The target was a Streptomyces protein of peptidase inhibitor family I36. Its binding site comprised an exposed β-strand edge and a neighbouring patch of aromatic and aliphatic side chains.

Target sequence: MLVRSLTALACGAVATLALGVSPASAAPAASCDGALVLWDNVNYNGTHICFGSWESESDLGKVSALPSGSMQDKTSSVQNLTDSAFCLFVDNNYAGDRFTVYAHTSIVDMRVPNPYWNDKISSVRPGSC

Starting minibinder (63 residues): QRRRFLFRFTLKSDDPDDPDPTPGEIEVIATSVEEAELIFLRQAAAYKGYRVESYEVEELPPA

Co-folded model of the target and the binder:
Amino acid sequence: MLVRSLTALACGAVATLALGVSPASAAPAASCDGALVLWDNVNYNGTHICFGSWESESDLGKVSALPSGSMQDKTSSVQNLTDSAFCLFVDNNYAGDRFTVYAHTSIVDMRVPNPYWNDKISSVRPGSC
Amino acid sequence: QRRRFLFRFTLKSDDPDDPDPTPGEIEVIATSVEEAELIFLRQAAAYKGYRVESYEVEELPPA
């Protein structure tokens, strides 16, 4: 596997690669590989947003989803492809009812067994509830 | 190495007035079917007010 970080490149000639600045942020959000993925439709379809293992988001309405819009109150399926559990919350700022999705687990349909959870999630953070 | 498992299950409500089992599916990534079952049962416990009535597991091909 070649994809070694070139981060050490912050060096002088650097410049360049510092530009490769690769979204070196924990932004695996761009690829969603190994991420927590919140999906608009059941069965991992539709608008979605990704978070890395250590990322929290207090207000899904304030961040952009792919291909557009937001995932605020839209989550109908979840893939947790990270090594961390995540706690998903009904209200912003990690408040309200909450549901744990454990590492390496994907929920095909948030309506099952209780439709209450569908289209409700507003914030997420790493760790079980 | 990580393998993909699909659990097809039914949940039974703790409410005796809710008679029908609810079918569901969860995908788990694990190194063995035994590990996958433990992960599945832990995740299924998050369904408050329900218990797993039955389940079966199928290994999926790599993504």

All structures and effects on binding were computed, and none was measured.

In the starting model, the binder's second strand paired with the target, with backbone hydrogen bonds from E27 to target S106 and from I29 to target H104. Q43, on the binder's helix, hydrogen-bonded to the backbone of target T100 and Y102 and lay against Y102, T105 and I107. Binder L11, T22, Y47 and Y50 clustered around target P113. Each mutant was made from and compared with the reference, meaning the best design so far, initially the starting design.

With P23T+V28I+Y47L, the binder was predicted to bind far less tightly, and no reliable complex emerged. Binder loop residue Y47 had covered target F99 and P113, whereas P23 and V28 in the second strand only grazed the target. The smaller leucine probably could not replace the aromatic ring, although its effect was not isolated.

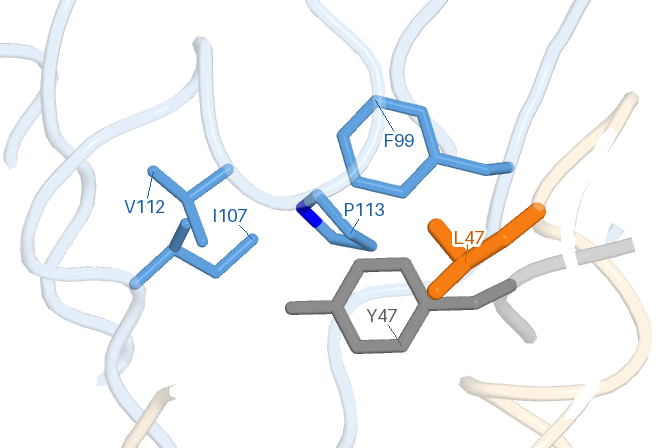
Y47L near target F99, I107, V112 and P113, with the old side chain in gray, the new one in orange and target residues in blue. In every panel, a dashed line is a polar contact in that particular model; only those that persist from model to model count as bonds in the text.

According to the prediction, E25D+E27P+R42Y made the binder much worse at holding the target, leaving its position uncertain. E25 had rested on target V108, and helix residue R42 on target Y102. Proline lacks an amide hydrogen and fits strands poorly, so E27P may have broken the pairing with target S106.

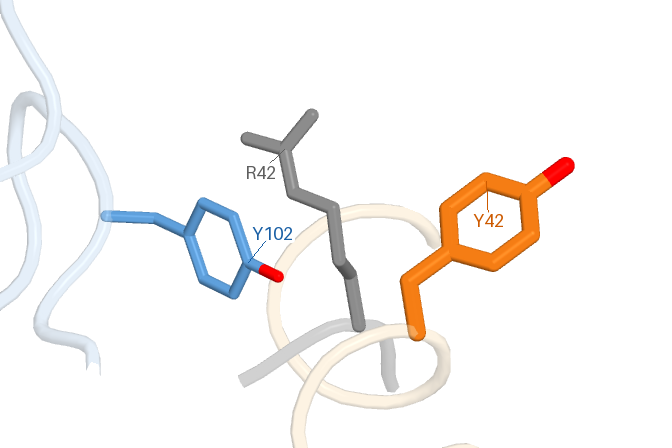
R42Y beside target Y102, with the mutant overlaid on the reference pose.

E27Q+I29N+Q43H was classed as strongly affinity-reducing in the prediction, which gave no dependable binding mode. Histidine may have been unable to reach the target backbone as Q43 had. Asparagine, a poor strand former, could also have loosened the pairing of position 29 with target H104.

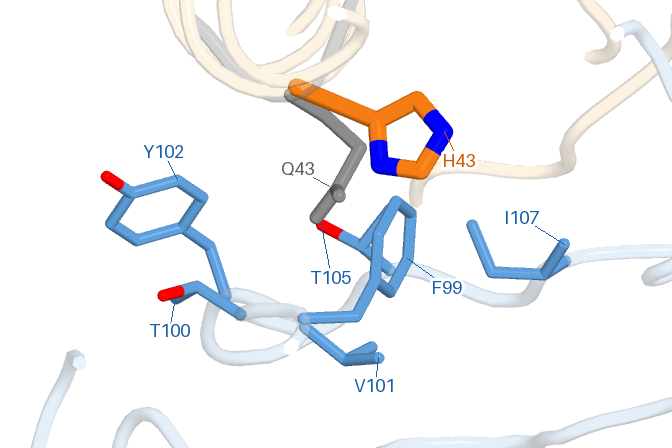
Q43H overlaid on the reference pose, near target T100, Y102, T105 and I107.

The V28I+R42Q+Q43D mutant seemed in the model to bind far less strongly than the reference and could not be placed reliably. Both helix substitutions altered side chains that had lain against target Y102. Aspartate is shorter than glutamine and has no side-chain hydrogen-bond donor, which plausibly made it a poor partner for the target backbone.

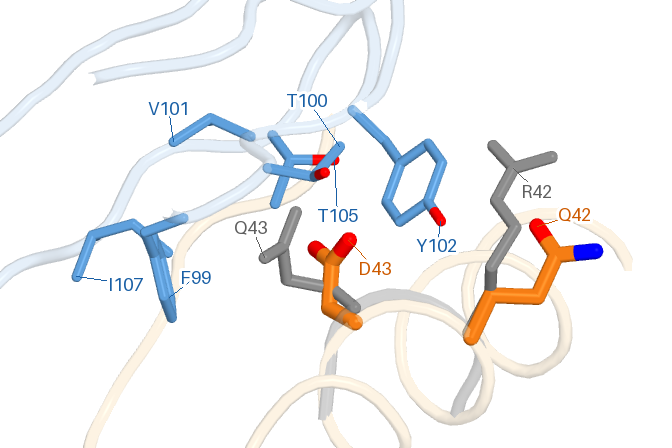
R42Q+Q43D overlaid on the reference pose, near target T100, Y102, T105 and I107.

P23H+E27G+V28I was expected from the calculation to leave binding about unchanged, and it was not carried forward. G27 kept the backbone hydrogen bond to target S106, suggesting that the pairing did not need the glutamate side chain. H23 still only brushed target V112, as I28 did H104 and T105. Elsewhere, binder R2 lost its packing against target H104.

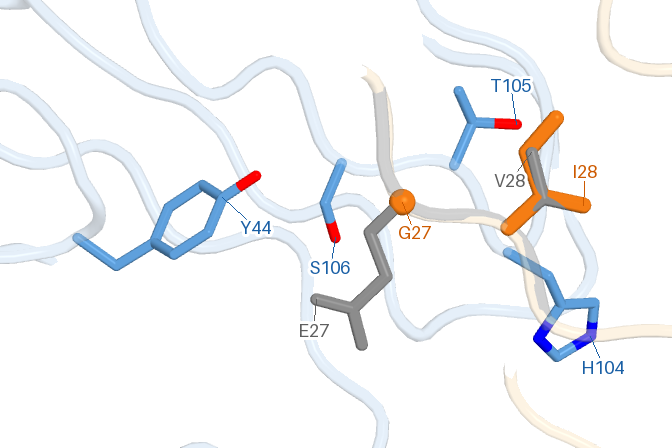
E27G+V28I with target Y44, H104, T105 and S106.

The modelled interface after P23K+I26T+Y47R was far less stable, with no well-defined arrangement. I26 had contacted target I107, and Y47 had contacted F99 and P113. A small polar residue and a charged one were probably poor replacements against this hydrophobic surface.

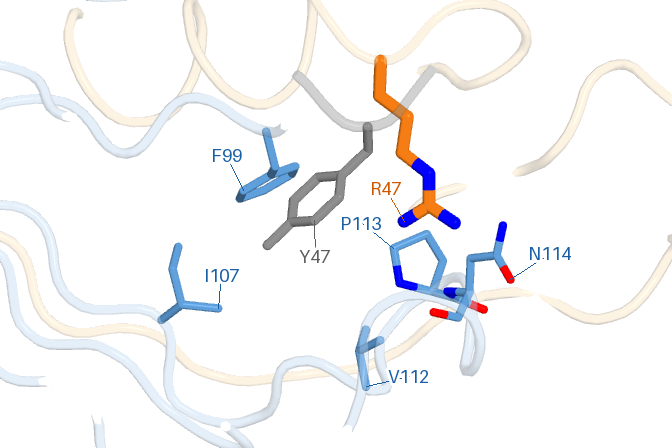
Y47R superimposed on the reference pose, near target F99, I107, P113 and N114.

With P23Y+I26Q+I29L, predicted binding was much weaker, and the binder's placement was unresolved. Glutamine put a polar amide where I26 had met target I107. The substitutions at 26 and 29 also removed β-branched residues, which may have helped keep the pairing strand extended.

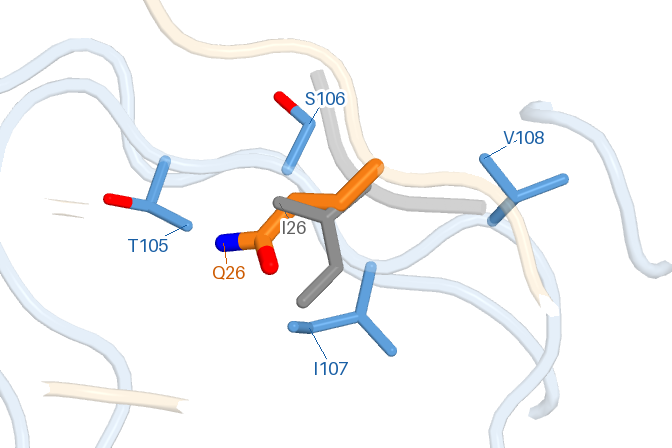
I26Q superimposed on the reference pose, beside target T105, S106, I107 and V108.

The prediction indicated that E27S+Q43A+Y47H made the binder far worse at holding the target, and it yielded no trustworthy complex. Alanine could not supply the side-chain hydrogen bonds of Q43, and histidine offered target F99 and P113 a smaller, more polar ring. Either loss could have accounted for the result.

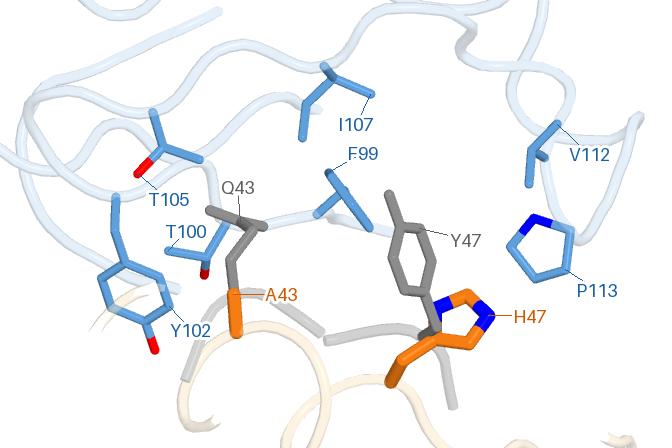
Q43A+Y47H overlaid on the reference pose, near target F99, T100, Y102 and P113.

The computed effect of I26W+V28T+Q43T was a large reduction in affinity, without a settled binding mode. I26 and Q43 had both touched target I107. Tryptophan may have crowded that spot, while threonine was probably too short to reach the backbone of target T100 and Y102.

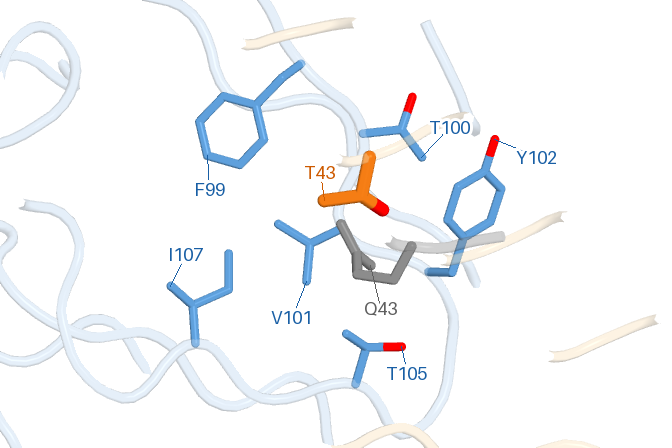
Q43T with target T100, Y102, T105 and I107.

The E25M+I26K+R42Y mutant appeared in the calculation to bind much less strongly than the reference, and its contacts could not be assigned. The original residues had rested on target V108, I107 and Y102, respectively. A lysine charge next to the nonpolar I107 was one plausible cause.

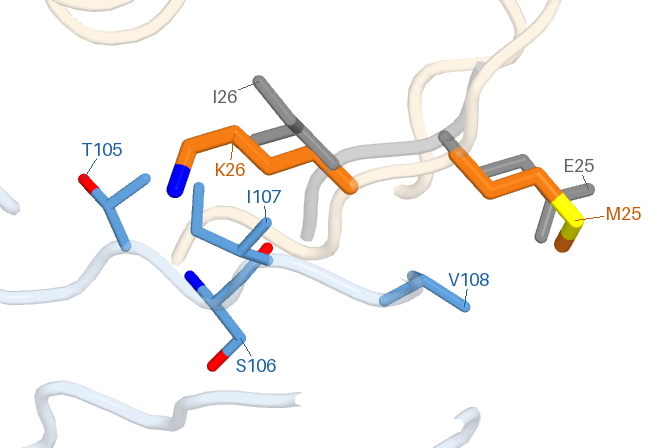
E25M+I26K overlaid on the reference pose, beside target T105, S106, I107 and V108.

E25T+Q43E+Y50F was predicted to weaken binding greatly, and no convincing complex formed. Glutamate has nearly the shape of glutamine but is charged and cannot donate a hydrogen bond to a backbone carbonyl, so shape alone may not have sufficed at position 43. The substitutions at E25, beside target V108, and Y50, beside target P113, could also have contributed.

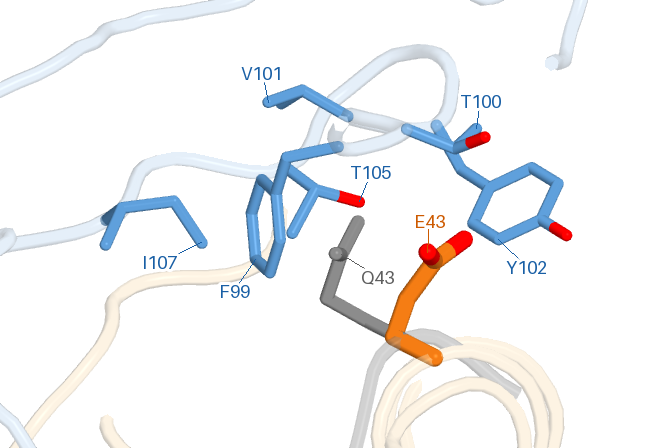
Q43E superimposed on the reference pose, near target T100, Y102, T105 and I107.

After E25M+I39V+Q43F, the computed interface was much less stable and its geometry uncertain. Helix residue I39 had made only marginal contact with target A103 and T105. The likelier cause was Q43F, which put a bulky nonpolar ring where an amide had bonded to the target backbone, although E25M also altered a contact with target V108.

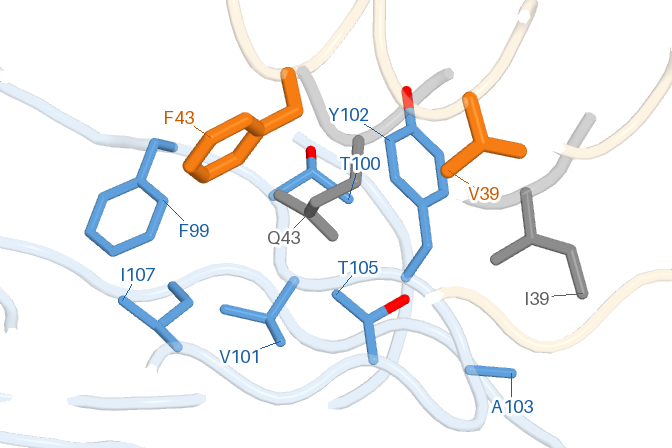
I39V+Q43F with target T100, Y102, A103, T105 and I107.

With I39V+A46G+Y47V, the binder appeared to bind far less tightly in the prediction and had no clear position on the target. A46 and Y47 had both lain against target F99, so shrinking them probably left that ring poorly covered. Glycine may also have destabilized the end of the helix.

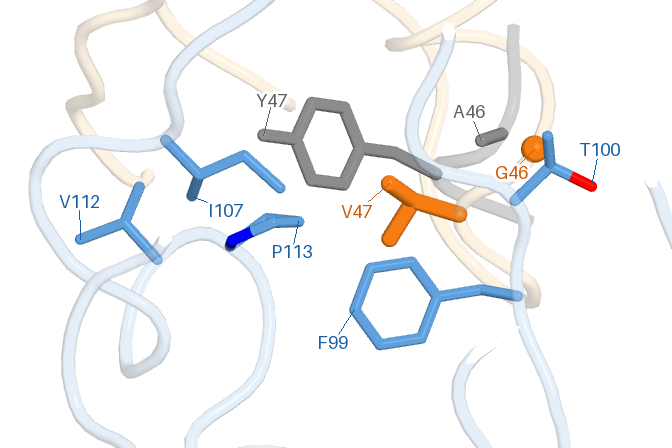
A46G+Y47V with target F99, T100, I107 and P113.

According to the prediction, P23R+V52L+Y55F made the binder better at holding the target, and this mutant became the reference. R23, like the proline before it, only grazed target V112. Positions 52 and 55, in the third strand, had no persistent target contact before or after. The binder shifted on the target, but the contacts of the substituted residues did not explain the gain.

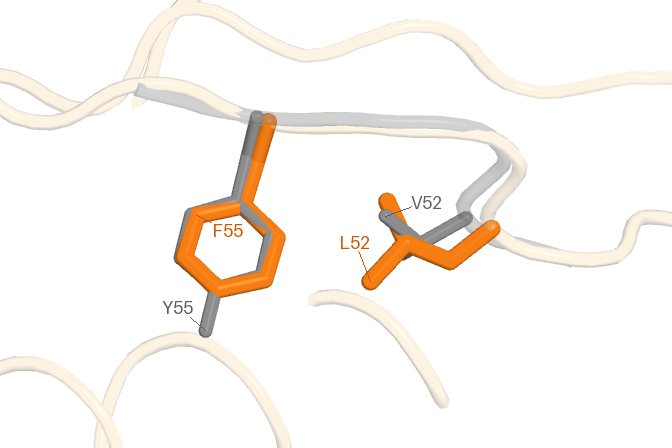
V52L+Y55F, with no target residue close enough to be drawn.

R2M+T22S+A46E was classed as affinity-enhancing in the prediction and was carried forward as the new reference. Whereas A46 had touched only target F99, E46 lay against both F99 and T100 and hydrogen-bonded to the backbone and side chain of T100. S22 preserved the contact with target P113. In the previous reference, loop residue R2 had formed a salt bridge with target D83 and had hydrogen-bonded and packed with H104, and M2 kept none of this. The new bonds at T100 plausibly outweighed that loss, although the binder also moved and no substitution was tested alone.

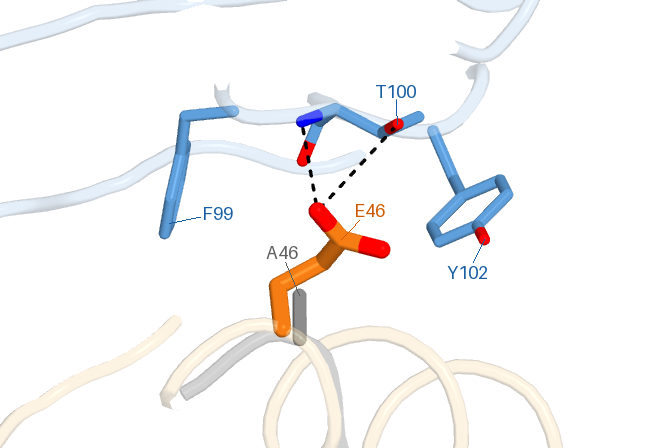
A46E with target F99, T100 and Y102.

The T10V+K12M+E27V mutant seemed in the model to bind less strongly than the reference and was not retained. Positions 10 and 12, in the first strand, had no lasting target contact in either design, and V27 kept the backbone bond to target S106. However, the binder shifted, and both I26 and Q43 lost their packing against target I107, which may explain the decline.

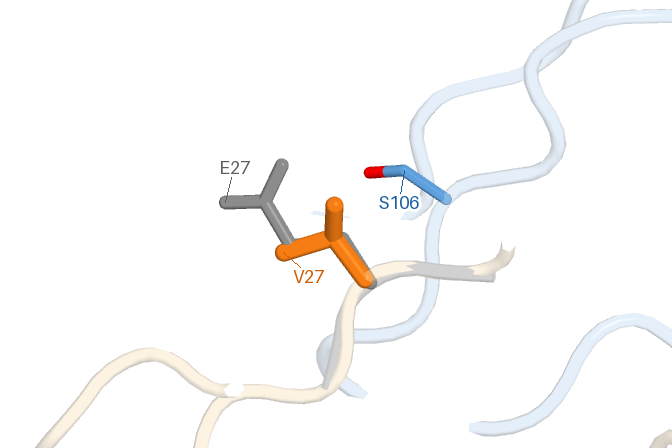
E27V beside target S106, with the reference binder overlaid on the mutant's pose.

The best design overall combined P23R+V52L+Y55F with R2M+T22S+A46E. It was predicted to bind far better than the starting design, and its interface was modelled with confidence.

Final sequence: QMRRFLFRFTLKSDDPDDPDPSRGEIEVIATSVEEAELIFLRQAAEYKGYRLESFEVEELPPA

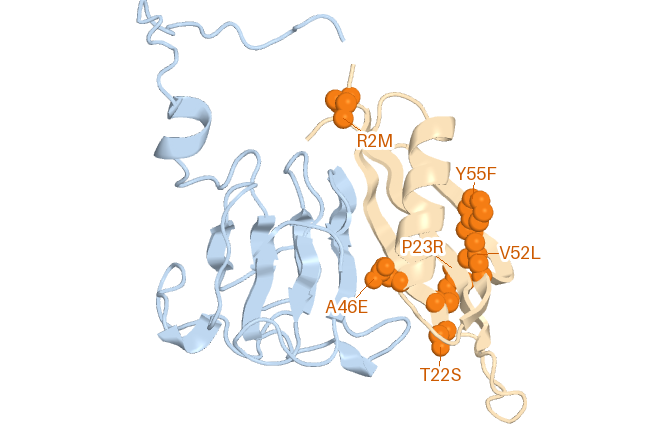
The whole final complex, with the target in pale blue, the binder in pale orange and side chains that differ from the start as orange spheres.

Overall, the predictions favored a binder strand paired with the target's edge, with backbone bonds from E25, E27 and I29 to target V108, S106 and H104, respectively. Beside it, they favored a medium-sized hydrophobic residue at binder position 26 against target I107, and a glutamine at 43 bonded to the backbone of target T100 and Y102. A large aromatic residue suited position 47, where the final tyrosine contacted target F99, P113, N114 and W117. In support, binder F9, L11 and S22 surrounded target P113, Y50 met N114, and R42 lay against Y102. A longer hydrogen-bond acceptor at 46, glutamate, reached target T100 and accompanied one of the gains.

The predictions disfavored every mutant that replaced I26, Q43 or Y47, and likewise those that replaced E25, I29 or R42. Because substitutions always came in groups, these assignments remained inferences. Positions 23, 27 and 28 tolerated some change. The features to avoid appeared to be proline in the middle of the pairing strand, polar or oversized residues at 26, loss of the amide at 43, and smaller or charged residues at 47.